# Side-chain changes in a nanobody against a Methanofollis DUF86 protein

Target, a DUF86 domain-containing protein from Methanofollis: MHDRERISVILADIDRYCADLKEFQIRSTDDLHDKKTYYAVSMVLFSLLNRVIDLGSEMVMGAALGTPATYRDIFRLLENDGIIDRELNRALSSLVYYRNLLSHEYHTFDESDLMEILTRLPQISYFVQQVRAALR

Starting nanobody, numbered sequentially along the chain: QVQLVESGGGLVQAGGSLRLSCAASGITISTSGMAWYRQDPGKQRALVARIFVGGSTAYDDSVKGRFTISRDNAKNTVHLQMNSLKPEDTAVYYCNARSLRDLRKYWGQGTQVTVSS

In silico complex, binder last:
Amino acid sequence: MHDRERISVILADIDRYCADLKEFQIRSTDDLHDKKTYYAVSMVLFSLLNRVIDLGSEMVMGAALGTPATYRDIFRLLENDGIIDRELNRALSSLVYYRNLLSHEYHTFDESDLMEILTRLPQISYFVQQVRAALR
Amino acid sequence: QVQLVESGGGLVQAGGSLRLSCAASGITISTSGMAWYRQDPGKQRALVARIFVGGSTAYDDSVKGRFTISRDNAKNTVHLQMNSLKPEDTAVYYCNARSLRDLRKYWGQGTQVTVSS
């Protein structure tokens, strides 16, 4: 497992989605009352979370850590092998919960959930930076 | 090519200390998960201590408070400070690296630690 081009594409997508989120300038739930902003942020966050899962999955496959049974298994396997620590595993695994809410429970999903996802952007950036540093 | 070379093992009295070193070449330890494992005769290697890419650490319960893993990124070297040694710490100790760059696992050849009563 060494498809550096696939990983590079995933990293570039994450960077673009993060830049898009910064352009929205979301500071509080008040900024999400506008329907257009709410749905744009929701779609960008869903795309971002899926690419984070894709990155983790590529790393699990490249390290030959087996086939994850669930998306949460991806980050558990990375922690157990010393690739990410427990704090990062908890942060990234919590995003799987929100990704599932966005795809399956959208009628109970609201702006407060979006703000919770946004609070984890630094942990996503940290994860991405570690992967980028290893590839330089 | 990647090499991990352990040193610092030897014979020591119970209650004593040893400092193991793992010099890495062909791999950058600052972007690798680094660990020390031990192996008893006829048994599988067991994790002793780990230092994650981000610098946080984890220890087997039997060594917490006595052993400290650290790394020197400038010298590309990982250390295991082993204090308050006990006869049950006797084993071959191996340096291990999980490279984030190629996602491969690398092992050193091991260094013997023997703790006499």

All structures and binding outcomes here were predicted by computation, and none was measured in an assay.

## CDR3 against target M59 and A63

The first mutant was L103H, in the binder's CDR3, where leucine rested on target M59, G62 and A63. The predicted verdict was that binding worsened sharply. No reliable pose emerged, and a polar imidazole was probably a poor match for this nonpolar patch.

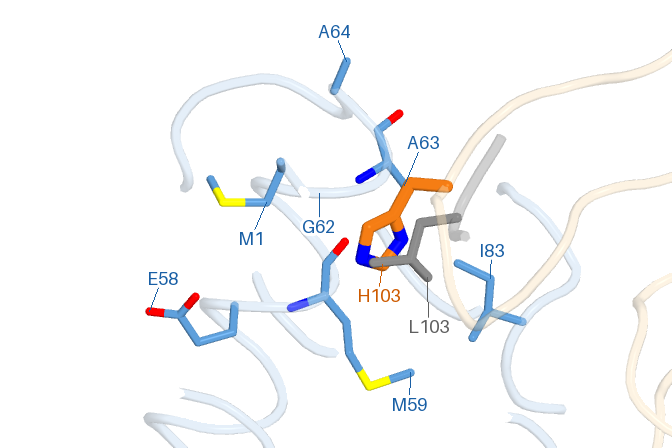
L103H near target M59, G62 and A63, with the old side chain gray, the new one orange and target residues blue. Throughout, dashed lines are the polar contacts of just the one model drawn; only those that persist from model to model count as bonds in the text.

L103E put an acid in place of the same leucine. The computed call was that binding went far down, again without a dependable pose. Both results suggested that the patch favored a hydrophobic partner, so L103 stayed.

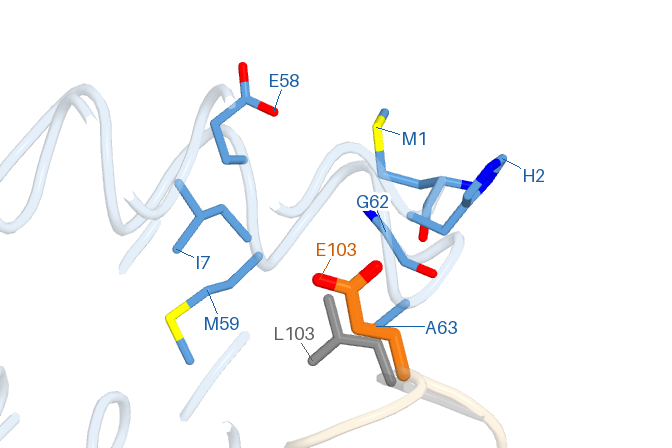
L103E near target M59, G62 and A63.

## The stretch from target N80 to A134

R50K changed a CDR2 arginine that hydrogen-bonded to the backbone of target N80 and lay against G82. Where this change was made, predicted affinity fell steeply, and the complex could not be modelled with confidence. Lysine kept the charge, so arginine's reach and flat, hydrogen-bonding guanidinium group were probably what mattered.

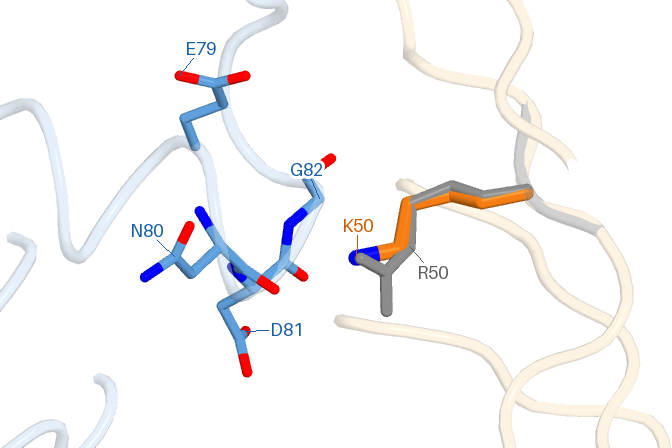
R50K with target E79, N80, D81 and G82.

The next mutant combined V53S in CDR2 with L100V in CDR3. V53 had touched target Q130, and L100 had touched I83 and A134. The pair was predicted to render the binder far less potent at binding than the parent sequence, and it gave no reliable pose. Both changes removed hydrophobic surface, but their effects could not be separated.

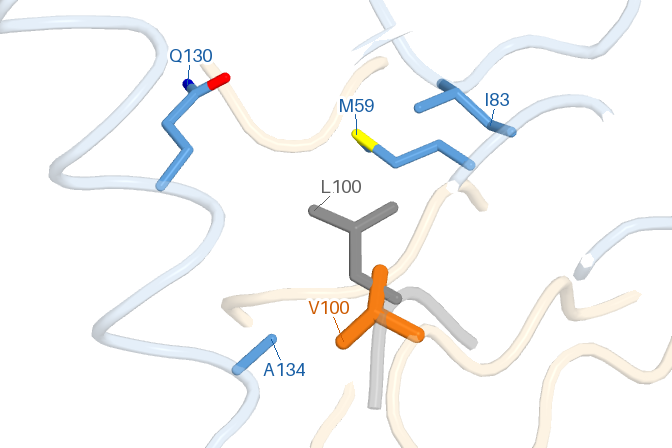
L100V with target M59, I83, Q130 and A134.

R98V replaced a CDR3 arginine that formed a salt bridge with target D81, hydrogen-bonded to the A63 backbone and contacted A63 and I83. Set against the parent sequence, this mutant was a stronger predicted binder, and it became the new parent.

V98 packed on target D81 and I83. Elsewhere, binder R50 picked up contact with D81, and V53 gained a backbone hydrogen bond with target G82 and packing on I83, although a few other contacts lapsed. A smaller, nonpolar residue may have let CDR2 settle closer, outweighing the lost salt bridge.

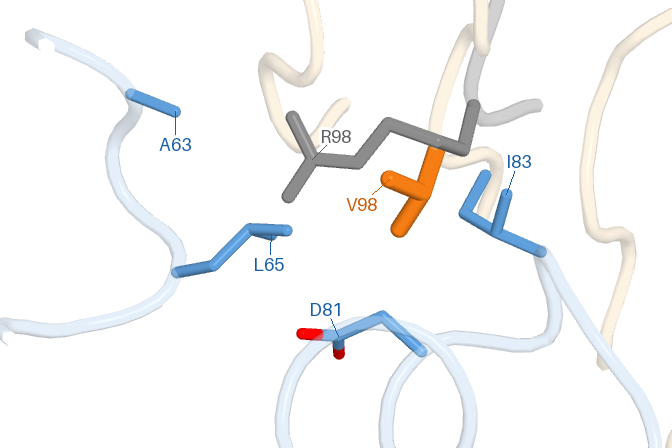
R98V with target A63, L65, D81 and I83.

L100S changed the binder leucine that now lay across target I83, Q130 and A134. With serine introduced, binding was expected to weaken greatly, and no convincing pose remained. This single change suggested that L100 supplied important hydrophobic bulk, which valine may also have lacked.

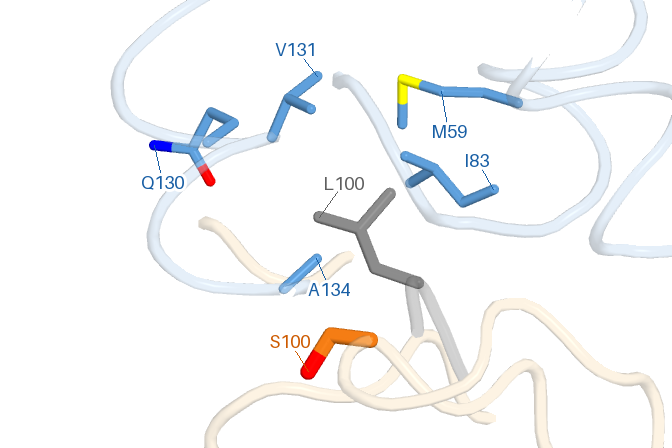
L100S with target M59, I83, Q130 and A134.

## Target R4 and the CDR2 loop

V53L came with R101E. Binder V53 had its backbone bond to target G82 and its packing on I83, while R101 made a backbone bond with target M1 and sat near the like-charged R4. The modelled verdict was much worse binding, with no trustworthy pose. Glutamate might have been expected to suit R4, but any benefit was hidden. Leucine may have crowded position 53, or losing the arginine may itself have been costly.

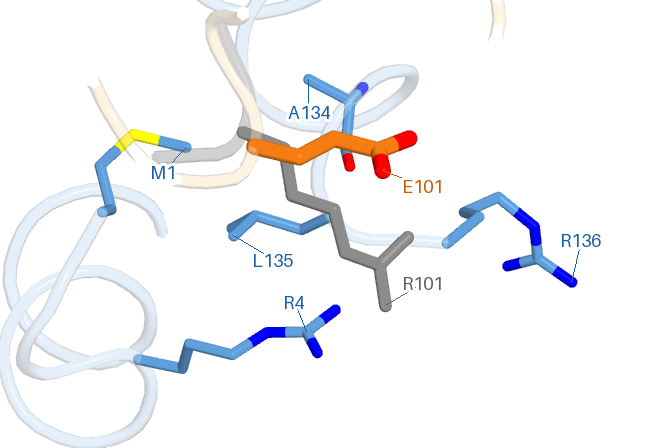
R101E with target M1, R4, A134, L135 and R136.

G54R was paired with R101Q, replacing that same arginine and a CDR2 glycine that only grazed target Y126 and Q130. The computed call was a large drop in binding.

Even so, R54 formed salt bridges with target D85 and E87, hydrogen-bonded to Q123 and packed on D85 and Y126. Q101 made a backbone hydrogen bond to R4 and touched A134. Meanwhile, binder L103 lost contact with target L65, L78 and I83. That loss may have outweighed the new polar contacts, but neither change could be blamed individually.

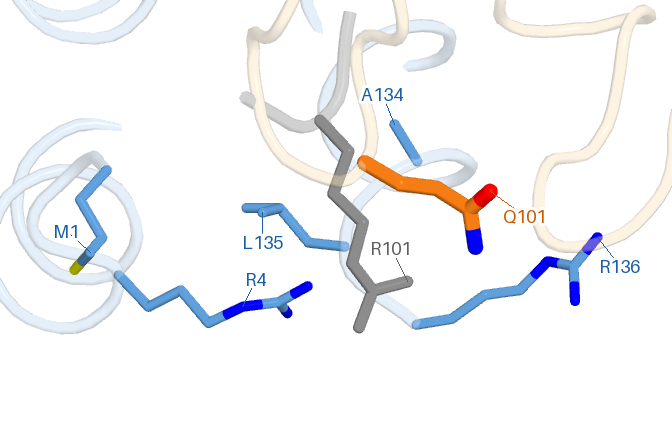
R101Q with target M1, R4, A134, L135 and R136.

## CDR3 beside target D81 and I83

V98L enlarged the binder valine resting on target D81 and I83. Predicted affinity was roughly preserved, and the parent sequence kept V98. Leucine also reached target L65, but binder L103 lost its own L65 contact and L100 lost Q130. The site seemed to accept either aliphatic residue, with the extra bulk mostly redistributing contacts.

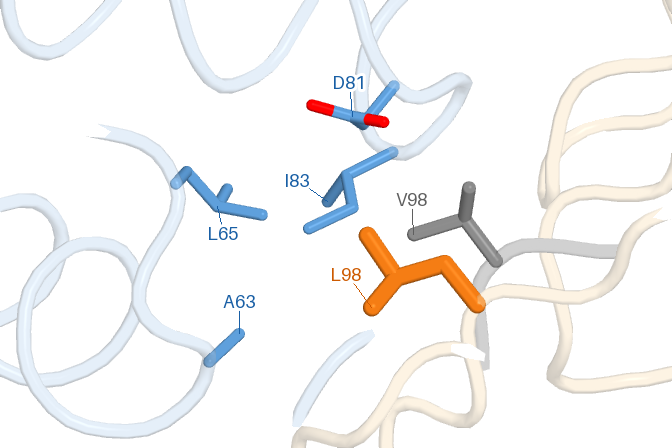
V98L with target A63, L65, D81 and I83.

T31D in CDR1 was combined with S99R in CDR3. T31 had packed on target A133 and A134, while S99 only brushed I83. The pair was predicted to leave the binder about as potent at binding as the parent sequence, and was not kept. D31 hardly reached the alanines and R99 found no stable partner, so both charges probably remained exposed to solvent.

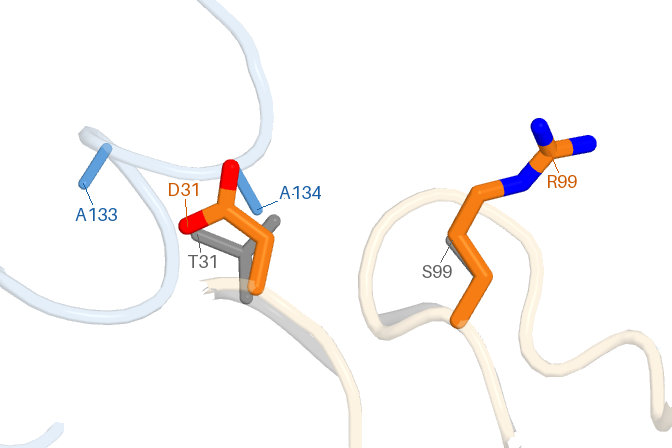
T31D and S99R, with target A133 and A134.

The next mutant carried G54S and K105R. Binder G54 skimmed target Y126 and Q130, and K105 in CDR3 formed a salt bridge with D81. Set against the parent sequence, it was a stronger binder in the model, and both changes were carried forward.

S54 hydrogen-bonded to target D85, and neighboring S56 regained packing there. R105 kept the salt bridge, packed on target L65 and D81, and hydrogen-bonded to the A64 backbone, while binder R50 lost a bond to the D81 backbone. Serine's hydroxyl and arginine's extra donors could both have helped, but neither was tested alone.

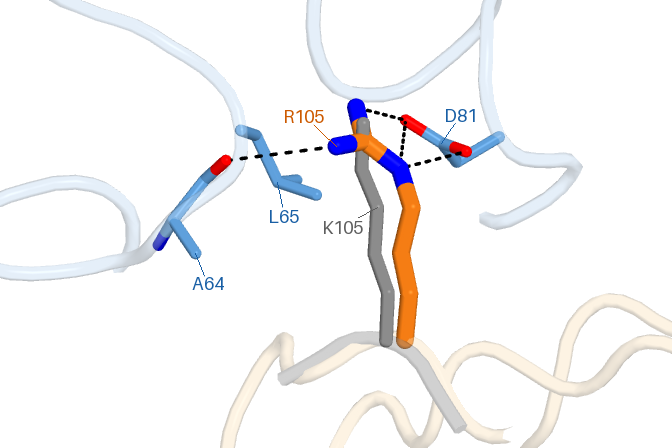
K105R with target A64, L65 and D81.

## CDR2 and CDR1 along target G82, D85 and A134

V53Q replaced the binder valine that bonded through its backbone to target G82 and packed on I83 and Q130. With glutamine introduced, binding was expected to weaken severely, and no reliable pose was found. The site probably needed something compact and nonpolar, which also fitted the earlier double mutants containing serine or leucine here.

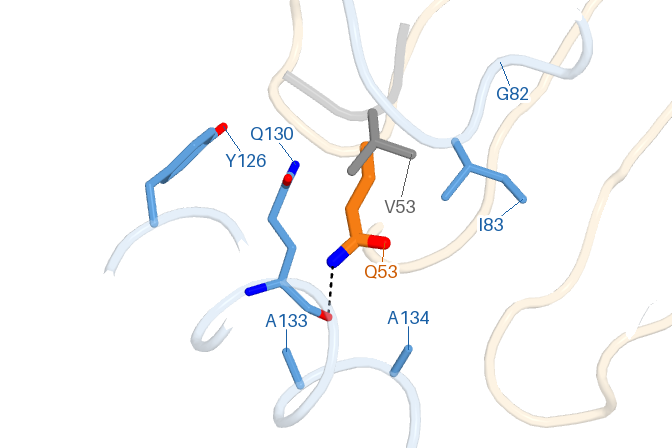
V53Q with target G82, I83, Y126 and Q130.

T31V came with F52H. Binder T31 touched target A133 and A134, and F52 in CDR2 lay over G82, I84 and D85. The predicted verdict was far worse binding, with no credible pose. Since position 31 had tolerated aspartate, losing the hydrophobic phenyl ring was the likelier cause, though this was not isolated.

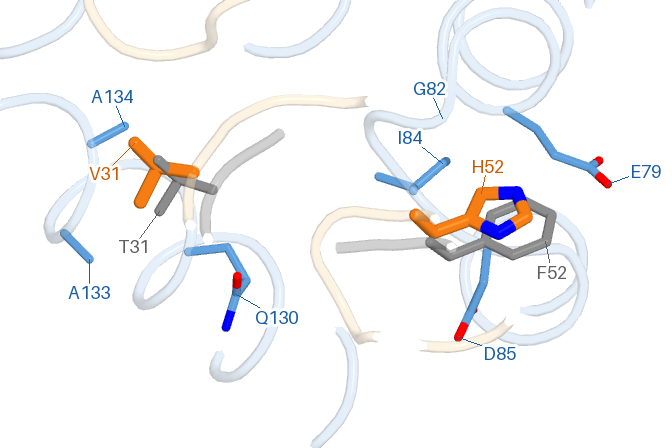
F52H and T31V, with target G82, I84, D85, A133 and A134.

S56N changed a CDR2 serine that hydrogen-bonded to target D85 and packed against it. The computed call was essentially flat, so the parent sequence kept serine. Asparagine retained the hydrogen bond without the packing, suggesting that either small donor would serve.

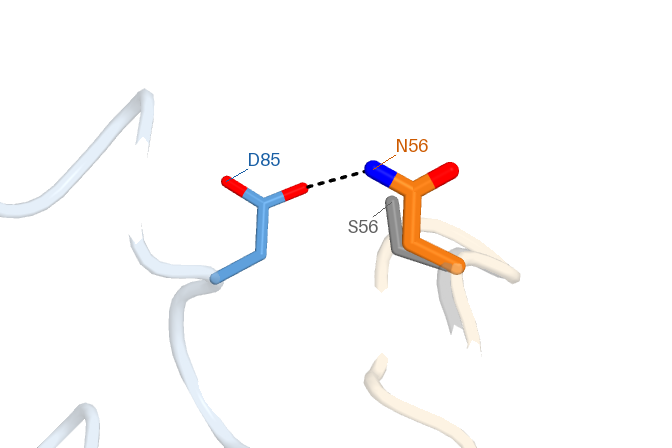
S56N with target D85.

T31M replaced the CDR1 threonine on target A133 and A134. Where this change was made, predicted affinity climbed, and the mutant became the parent sequence. M31 touched the same alanines, while binder F52 gained contact with target E79 and V53 lost Q130. Flexible, nonpolar methionine may have covered the alanines better, but the contacts alone did not explain the gain.

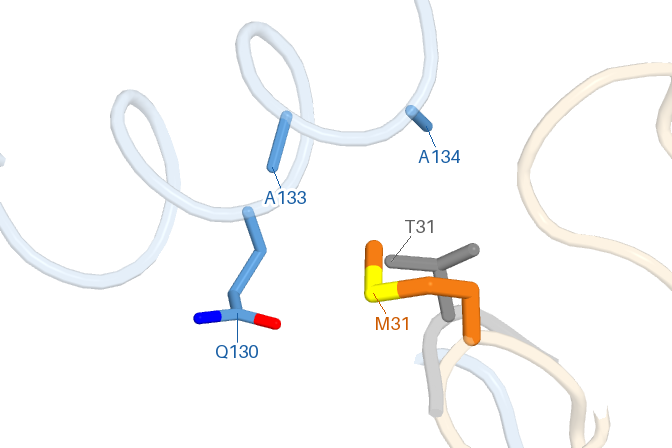
T31M with target Q130, A133 and A134.

## The whole interface

The best design carried T31M, G54S, R98V and K105R. It had a confidently modelled interface and was predicted to bind far better than the starting nanobody.

Its sequence: QVQLVESGGGLVQAGGSLRLSCAASGITISMSGMAWYRQDPGKQRALVARIFVSGSTAYDDSVKGRFTISRDNAKNTVHLQMNSLKPEDTAVYYCNAVSLRDLRRYWGQGTQVTVSS

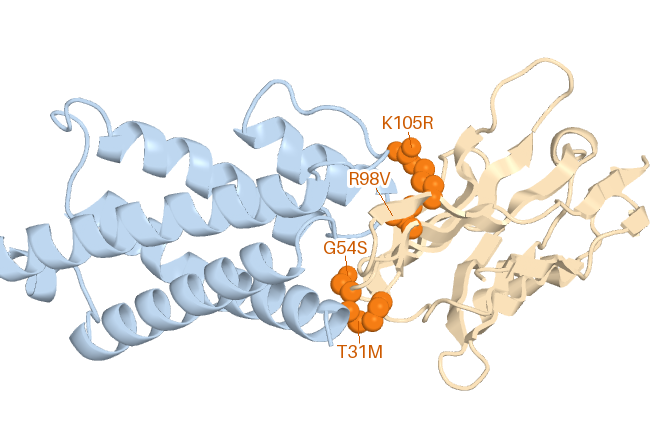
The final complex, with the target pale blue, the binder pale orange and side chains differing from the start as orange spheres.

The predictions favored a hydrophobic center around target I83, with leucines at binder positions 100 and 103, compact valine at 53, and valine or leucine at 98. They also favored methionine at 31 over target A133 and A134. Around that center, the preferred design placed R50 at the target N80 backbone, R105 at D81, and small hydrogen-bond donors at 54 and 56 facing D85.

The predictions argued against polar residues at binder positions 53, 100 and 103, and against lysine at 50. Keeping F52 and R101 also looked safer, although both were only replaced in double mutants. Extra salt bridges were no guarantee of better predicted binding, particularly when hydrophobic packing was lost alongside them.